# A minibinder against a VCP-like ATPase

The target was a VCP-like ATPase from Candidatus Methanofastidiosa, possibly just one domain of it. The site spanned several strands, the loops around them and a helical stretch, mixing hydrophobic and charged residues.

Target sequence: MVLNMKEKNEVELVVGSAEKLDVGKGIVRIGPNTMRTMYLNYGEVVKIKGEKVTAAKALPDIEEDSDIIRMDSIIRKNSGALLGDKVIISRAEVKDAKAITLAPMQADMQFSGDLSSYFKDKFKDIPIVQNNIFAFEIFNRNLPFVVTKTNPIFW

Starting 70-residue binder: MPSELISAERYREIVDEALSSSGADDVTLVSLRRMKRVRIRIEPAIERDPDGDRVREHYFITLIPEDFLQ

The predicted pose of the binder on its target:
Amino acid sequence: MVLNMKEKNEVELVVGSAEKLDVGKGIVRIGPNTMRTMYLNYGEVVKIKGEKVTAAKALPDIEEDSDIIRMDSIIRKNSGALLGDKVIISRAEVKDAKAITLAPMQADMQFSGDLSSYFKDKFKDIPIVQNNIFAFEIFNRNLPFVVTKTNPIFW
Amino acid sequence: MPSELISAERYREIVDEALSSSGADDVTLVSLRRMKRVRIRIEPAIERDPDGDRVREHYFITLIPEDFLQ
Repeated sequence: MVLNMKEKNEVELVVGSAEKLDVGKGIVRIGPNTMRTMYLNYGEVVKIKGEKVTAAKALPDIEEDSDIIRMDSIIRKNSGALLGDKVIISRAEVKDAKAITLAPMQADMQFSGDLSSYFKDKFKDIPIVQNNIFAFEIFNRNLPFVVTKTNPIFW
Repeated sequence: MPSELISAERYREIVDEALSSSGADDVTLVSLRRMKRVRIRIEPAIERDPDGDRVREHYFITLIPEDFLQ
């Protein structure tokens, strides 16, 4: 039986705020030395565990020896962590989705146009976790959605 | 699968349950990164105000990848 385990390389980091240009992109910034210690290539997905679990693509921060993980407010909410809290980061395995179900969190929203093209573009580079929130700016409004179900997790 | 009408209360319960759930260590992470085409299913839920003068619609939106990039 060949083990398909990646070396479990968990790191504890302190939650900080994201740069403005990083907001809404499903990314976190981690110190380059931390990424090297985790054998984490730029753009790879990390699992982020606070009170809840979420995921994001990891990119390097400017500060080489930072113990900060910079994340936007949505990723903070999805991890169940506040600024200054500690979270556990690990490398993550990501599977191809067979189905994703979203529920808008606000009433009286209407959608028009080519929804397929829109959601394909918005979710192309974002890892997805059941029970997480994603917000998209539409018509100068942030429209939050919750992922109520994912497949393969449905069976 | 045919869409079902659900009450606004049931819709809100589903959303609230998702928001209040704590994650298990073994949660599965998925991606649409490799999708080439996606099909969308919309399942409406209808809410009426207590006075009956306003109807609010909520939606479940299911994305189903049909093709993948190599």

All structures and binding changes came from a prediction model, and none was measured. Each variant was made from the best design so far, called the parent, and compared with it. Replacements always refer to the binder.

## Helix 1, the long loop and strand 2

Under tyrosine 11 to leucine, predicted affinity for the target fell sharply. In helix 1, Tyr11 had rested against target Ala103 and hydrogen-bonded to the backbone of Pro104. Leucine is shorter and has no hydroxyl, which may explain the loss, although the model could not place this variant reliably.

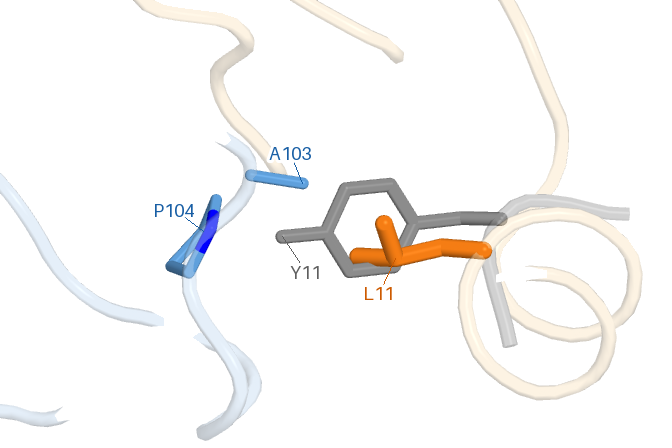
Tyrosine 11 to leucine beside target Ala103 and Pro104, with the old side chain gray, the new one orange and target residues blue. Only one of the repeated predictions is pictured each time, with dashes for its possible hydrogen bonds; only those that persist from model to model count as bonds in the text.

In terms of predicted binding, alanine 24 to tyrosine was neither a gain nor a loss. Both side chains only grazed target Val53, so the ring apparently found little to hold at this loop position. The parent was kept.

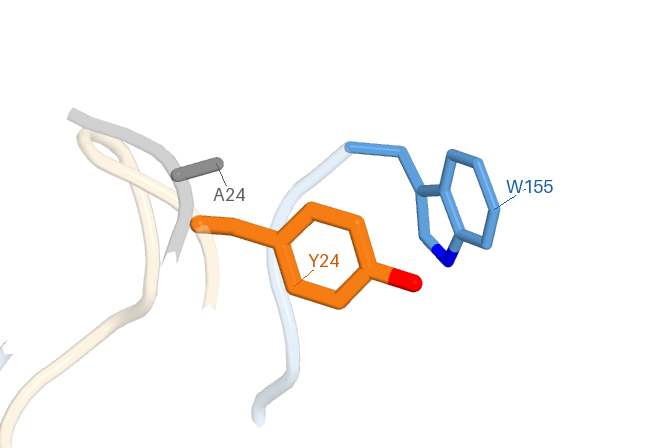
Alanine 24 to tyrosine, with target Trp155.

Bearing arginine 33 to tryptophan, methionine 35 to aspartate and leucine 63 to aspartate, the binder was predicted to bind much less strongly. Its placement was uncertain. In the parent, Arg33 had brushed target Lys124, Met35 had lain against Lys120, and Leu63 on strand 2 had met Phe119 and Phe123. A charge facing those rings was plausibly costly, but its effect was not isolated.

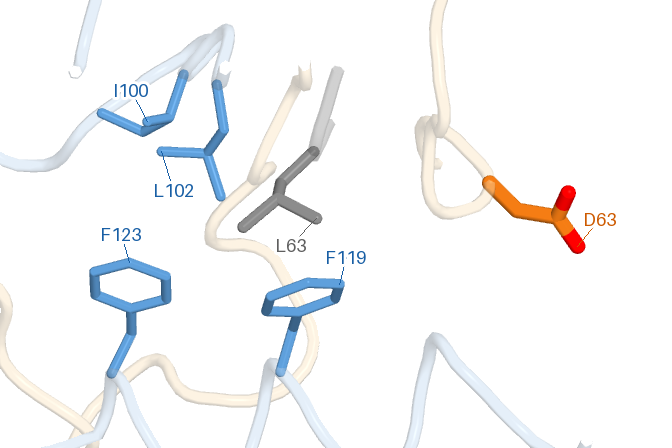
Leucine 63 to aspartate, laid onto the parent's pose, with target Ile100, Leu102, Phe119 and Phe123.

Modeling suggested that, upon serine 22 to tyrosine, glutamate 57 to methionine and leucine 63 to phenylalanine, the binder lost affinity. No dependable complex emerged. Ser22 and Glu57 had been marginal, near target Glu51 and Asp108 respectively. Phenylalanine kept position 63 hydrophobic, but may have been bulky beside the target's own rings.

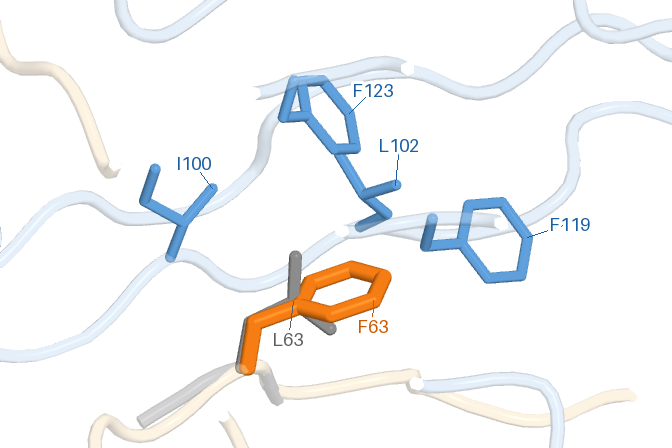
Leucine 63 to phenylalanine, with target Ile100, Leu102, Phe119 and Phe123.

By the model's reckoning, the variant with tyrosine 11 to methionine, serine 21 to glycine and valine 30 to leucine was a far weaker binder. Its pose was unresolved. It again removed the Tyr11 hydroxyl, while Ser21 had made only slight contact. Val30 had nestled among target Ala97, Ile100, Ile128, Thr150 and Pro152, a pocket perhaps too tight for leucine.

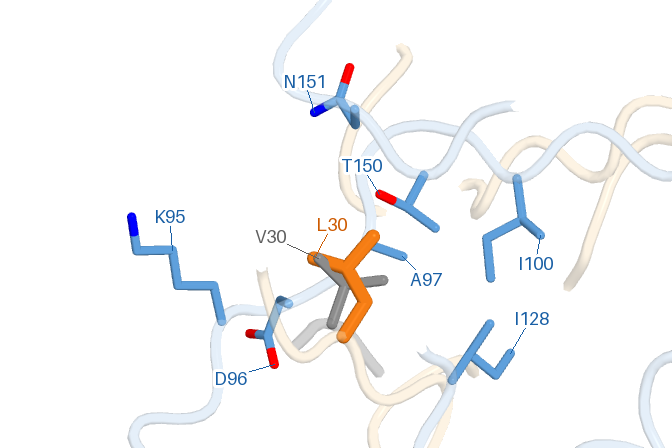
Valine 30 to leucine, with target Ala97, Ile100, Ile128 and Thr150.

With alanine 18 to isoleucine, arginine 34 to glycine and arginine 54 to lysine, predicted affinity went down, and the binder could not be positioned with confidence. Ala18 had sat against target Asn131, where a branched side chain might crowd. Glycine removed the salt bridge from Arg34 to target Asp96, while Arg54 had had no stable partner.

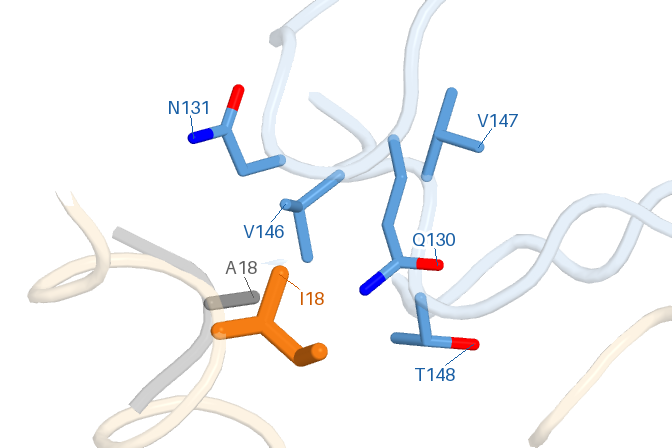
Alanine 18 to isoleucine, with target Asn131, Val146 and Thr148.

## Strand 2 and the loop's hydrophobic contacts

For predicted binding, phenylalanine 60 to leucine was a large improvement, and this variant became the parent. Leu60 touched target Thr101 and Ala103, as the ring had. Binder Ala18 now reached target Thr148 and binder Tyr59 reached Pro104 and Met109, although Tyr11 left Ala103. The smaller side chain may have let helix 1 and strand 2 settle more closely onto the target.

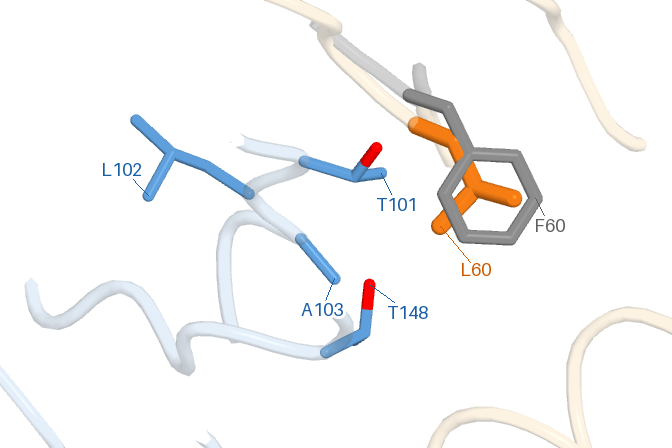
Phenylalanine 60 to leucine, with target Thr101, Leu102, Ala103 and Thr148.

Carrying alanine 24 to glycine, leucine 29 to alanine and histidine 58 to alanine, the binder was expected to bind far more weakly. Position 24 stayed peripheral. Ala29 kept its backbone bond to target Lys95 and added one to Glu93, but lost leucine's contacts with Ala55, Val94 and Val129. Ala58 scarcely reached target Ala107. The lost packing at 29 and 58 was a likely cause.

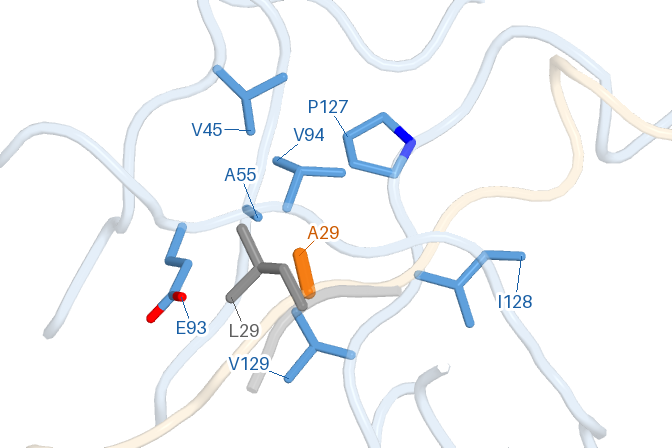
Leucine 29 to alanine, with target Ala55, Glu93, Val94 and Val129.

Upon alanine 24 to aspartate, leucine 60 to methionine and phenylalanine 68 to threonine, the modeled binder lost much of its affinity. Asp24 remained at the margin, and Met60 traded target Thr101 for Thr148. Thr68 gave up the ring's contacts with target Asp96 and Ile153. Either the shift at 60 or the lost surface at 68 could have mattered.

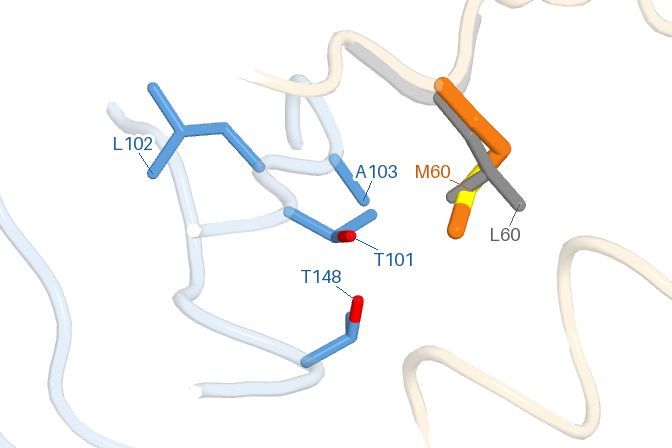
Leucine 60 to methionine, with target Thr101, Ala103 and Thr148.

The model judged the variant with aspartate 25 to asparagine, leucine 29 to phenylalanine and leucine 63 to phenylalanine much weaker than the parent. Neutral Asn25 lost the salt bridge to target Lys49. Both rings touched more of the target, Phe29 adding Lys47, Val53 and Ala92, and Phe63 adding Ile100 and Leu102. Yet binder Leu32 lost target Ile128 and Met35 lost Lys120, suggesting that the extra bulk disturbed neighboring contacts.

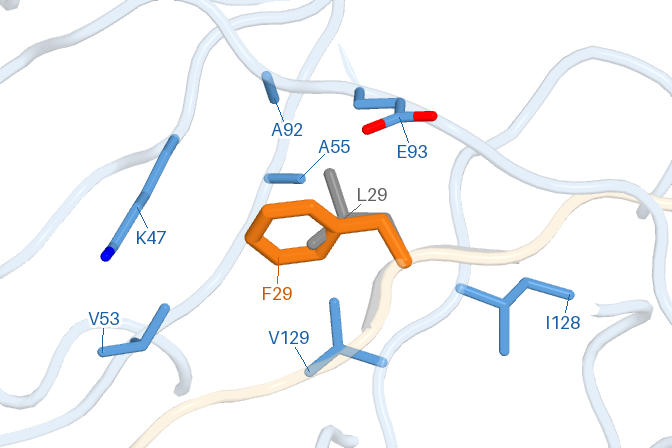
Leucine 29 to phenylalanine, with target Lys47, Val53, Ala55, Ala92 and Val129.

Under valine 55 to leucine, glutamate 57 to threonine and proline 65 to valine, predicted affinity went up, and all three were carried forward. Leu55 stayed marginal, and Thr57 kept the existing backbone bonds to target Asp108. Val65 lay against target Lys98 and formed a backbone hydrogen bond with it. Valine has the amide hydrogen that proline lacks, so it may have extended the strand pairing, though it was not tested alone. Binder Tyr11 meanwhile lost its bond to target Pro104.

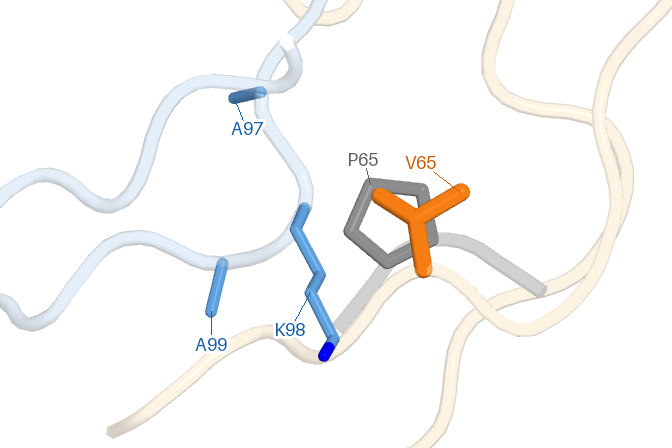
Proline 65 to valine, with target Ala97, Lys98 and Ala99.

## The long loop and strand 1

In predicted binding, aspartate 26 to alanine was a large step backward. Asp26 had had no steady target contact, Ala26 only skimmed target Phe154, and binder Phe68 lost target Trp155. These contacts hardly explained so large a drop; the aspartate may have helped shape the loop.

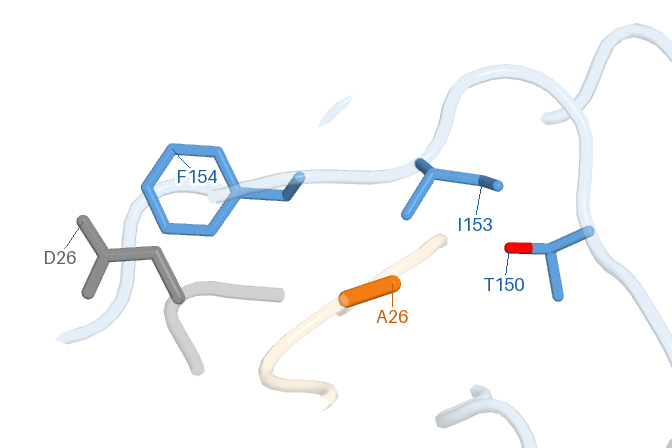
Aspartate 26 to alanine, with the parent laid onto the new pose, near target Thr150, Ile153 and Phe154.

Bearing proline 2 to lysine, serine 22 to glutamate and serine 31 to valine, the binder was computed to bind less strongly. Position 2 stayed off the interface, and Glu22 lost serine's faint contact with target Glu51 and Lys52. Val31 kept the backbone bonds to target Lys95 and Ala97 and added contact with Val94 and Asp125. The cause was unclear, though Glu22 could have been repelled by target Glu51.

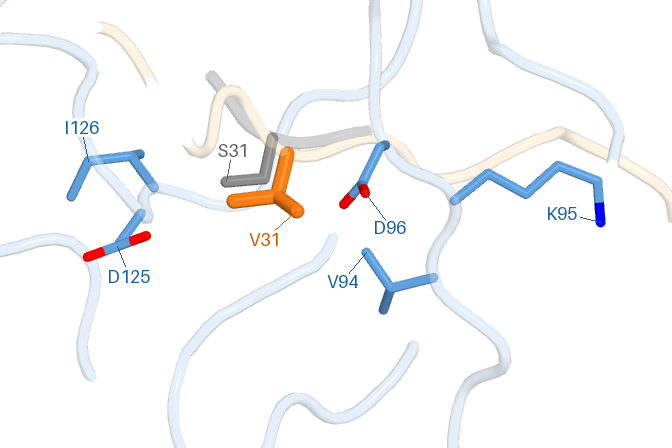
Serine 31 to valine, with target Val94, Lys95 and Asp125.

Modeling suggested that, upon isoleucine 40 to valine, the binder retained its affinity. The shorter side chain on strand 1 still met target Leu115 and Ser116, so the extra methyl group seemed dispensable. The parent kept isoleucine.

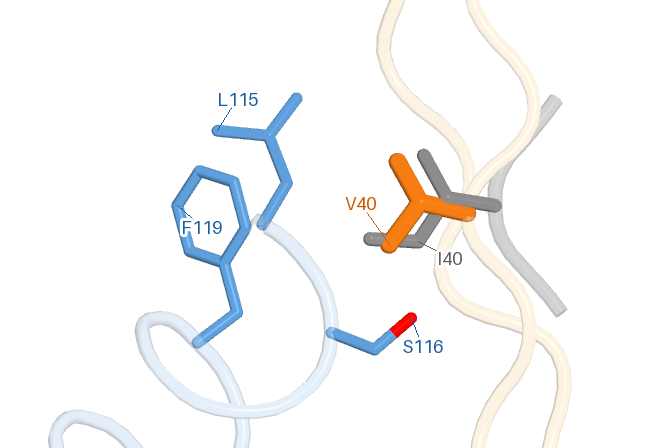
Isoleucine 40 to valine, with target Leu115, Ser116 and Phe119.

By the model's reckoning, the leucine 29 to lysine variant was a much weaker binder. Lys29 still touched target Val94 but lost Ala55 and Val129, and neighboring Val30 lost its backbone bond to target Ile128. The hydrophobic patch appeared to suit a charged side chain poorly.

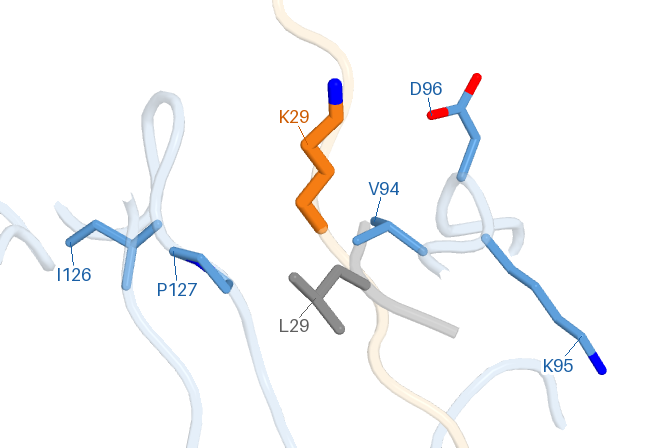
Leucine 29 to lysine, with the parent laid onto the new pose, near target Val94, Lys95 and Pro127.

## The loop backbone and the face of strand 2

Under lysine 36 to isoleucine, leucine 55 to histidine and leucine 60 to phenylalanine, predicted affinity dropped steeply, leaving no trustworthy pose. Lys36 had bonded to target Lys120 through its backbone, and Leu55 had been peripheral. Restoring the ring over target Thr101 and Ala103 undid the earlier favorable replacement and probably contributed.

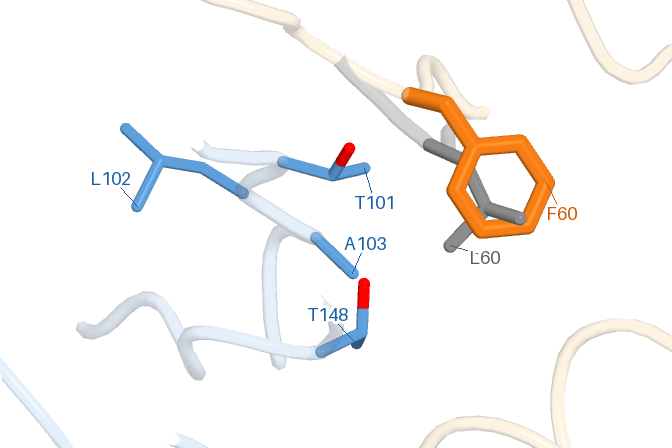
Leucine 60 to phenylalanine, with target Thr101, Ala103 and Thr148.

In terms of modeled binding, serine 31 to tyrosine, isoleucine 64 to valine and phenylalanine 68 to leucine together were a step backward. Tyr31 added contacts with target Lys57, Val94, Asp125, Ile126 and Pro127, while position 64 stayed marginal. Leu68 lost target Asp96, Ile153 and Trp155, and binder Arg33 took over the Asp96 salt bridge from Arg34. Losing the ring at 68 may have outweighed the new contacts.

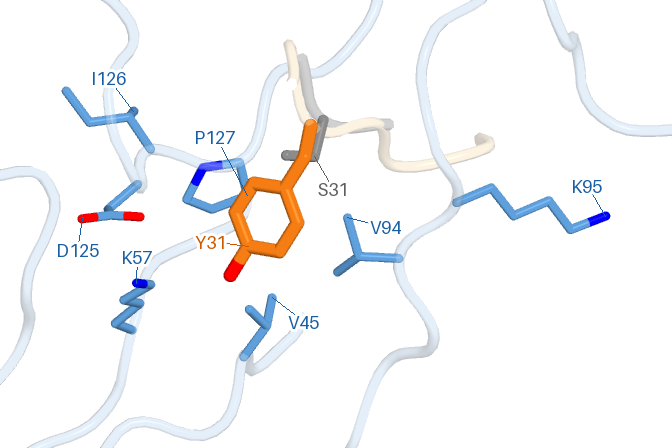
Serine 31 to tyrosine, with target Lys57, Val94, Asp125, Ile126 and Pro127.

With valine 30 to aspartate, the binder was predicted to bind far less strongly and could not be reliably placed. Val30 had filled the largely nonpolar pocket of target Ala97, Ile128, Thr150 and Pro152. Burying a carboxylate there would probably cost its hydration with little in return.

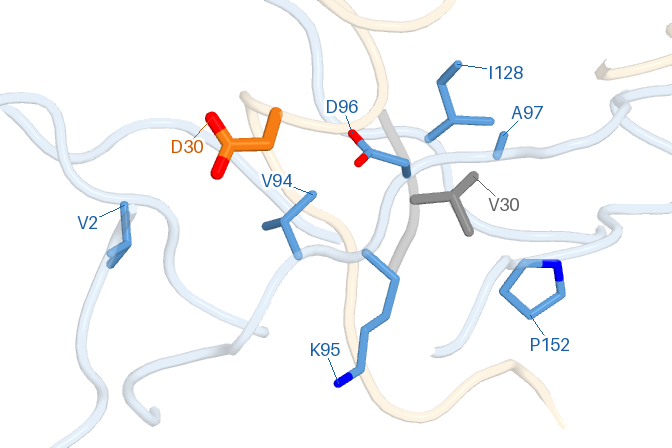
Valine 30 to aspartate, laid onto the parent's pose, with target Ala97, Ile128 and Pro152.

Modeling indicated that, upon leucine 29 to phenylalanine, lysine 36 to glutamine and leucine 60 to tryptophan, the binder lost affinity heavily. The arrangement of the complex was uncertain. Glutamine could in principle keep the backbone bond to target Lys120, so suspicion fell on the rings, which may have overfilled the spaces by target Val94 and Ala103.

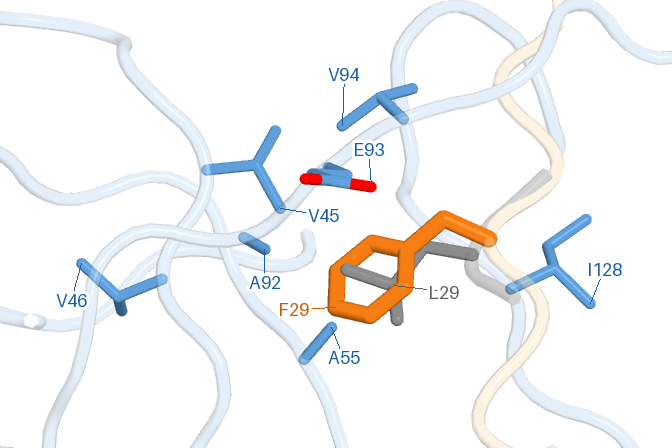
Leucine 29 to phenylalanine, with target Val45, Ala55, Ala92 and Val94.

## What the target wants from a binder

The best design combined valine 55 to leucine, glutamate 57 to threonine, phenylalanine 60 to leucine and proline 65 to valine. It was predicted to bind far better than the start, with a confidently modeled interface.

Final binder: MPSELISAERYREIVDEALSSSGADDVTLVSLRRMKRVRIRIEPAIERDPDGDRLRTHYLITLIVEDFLQ

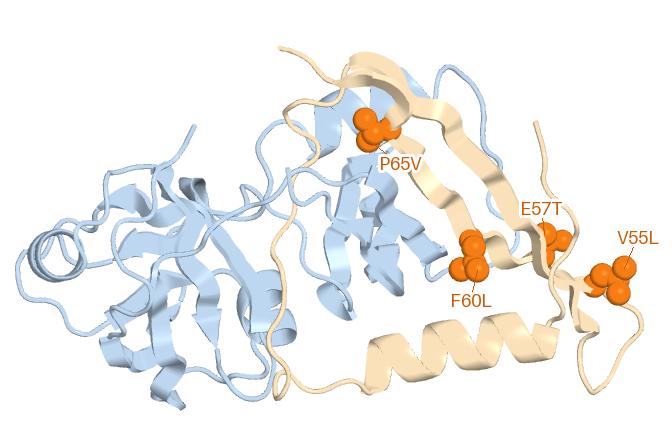
The whole final complex, with the target pale blue, the binder pale orange and side chains that differ from the start as orange spheres.

The predictions favored backbone pairing supported by modest aliphatic side chains. Binder residues 29 to 31 bonded to target Lys95, Ala97 and Ile128, while binder residues 61, 63 and 65 paired with target Leu102, Ile100 and Lys98. Leucine at 60 gave the clearest gain. Leu29 and Val30 suited their hydrophobic pockets, and isoleucine or valine served at 40.

Evidence from combined replacements also favored Leu63 against target Phe119, Val65 over proline, an aromatic ring at 68, and Arg34 opposite target Asp96. Tyr11 mattered in the starting design, though its contacts later faded, and Asp26 was worth keeping despite having no steady target partner.

The predictions argued against charge at 29 or 30 and, less directly, against charge at 63 or rings at 29, 60 and 63. Touching more of the target did not by itself improve predicted binding.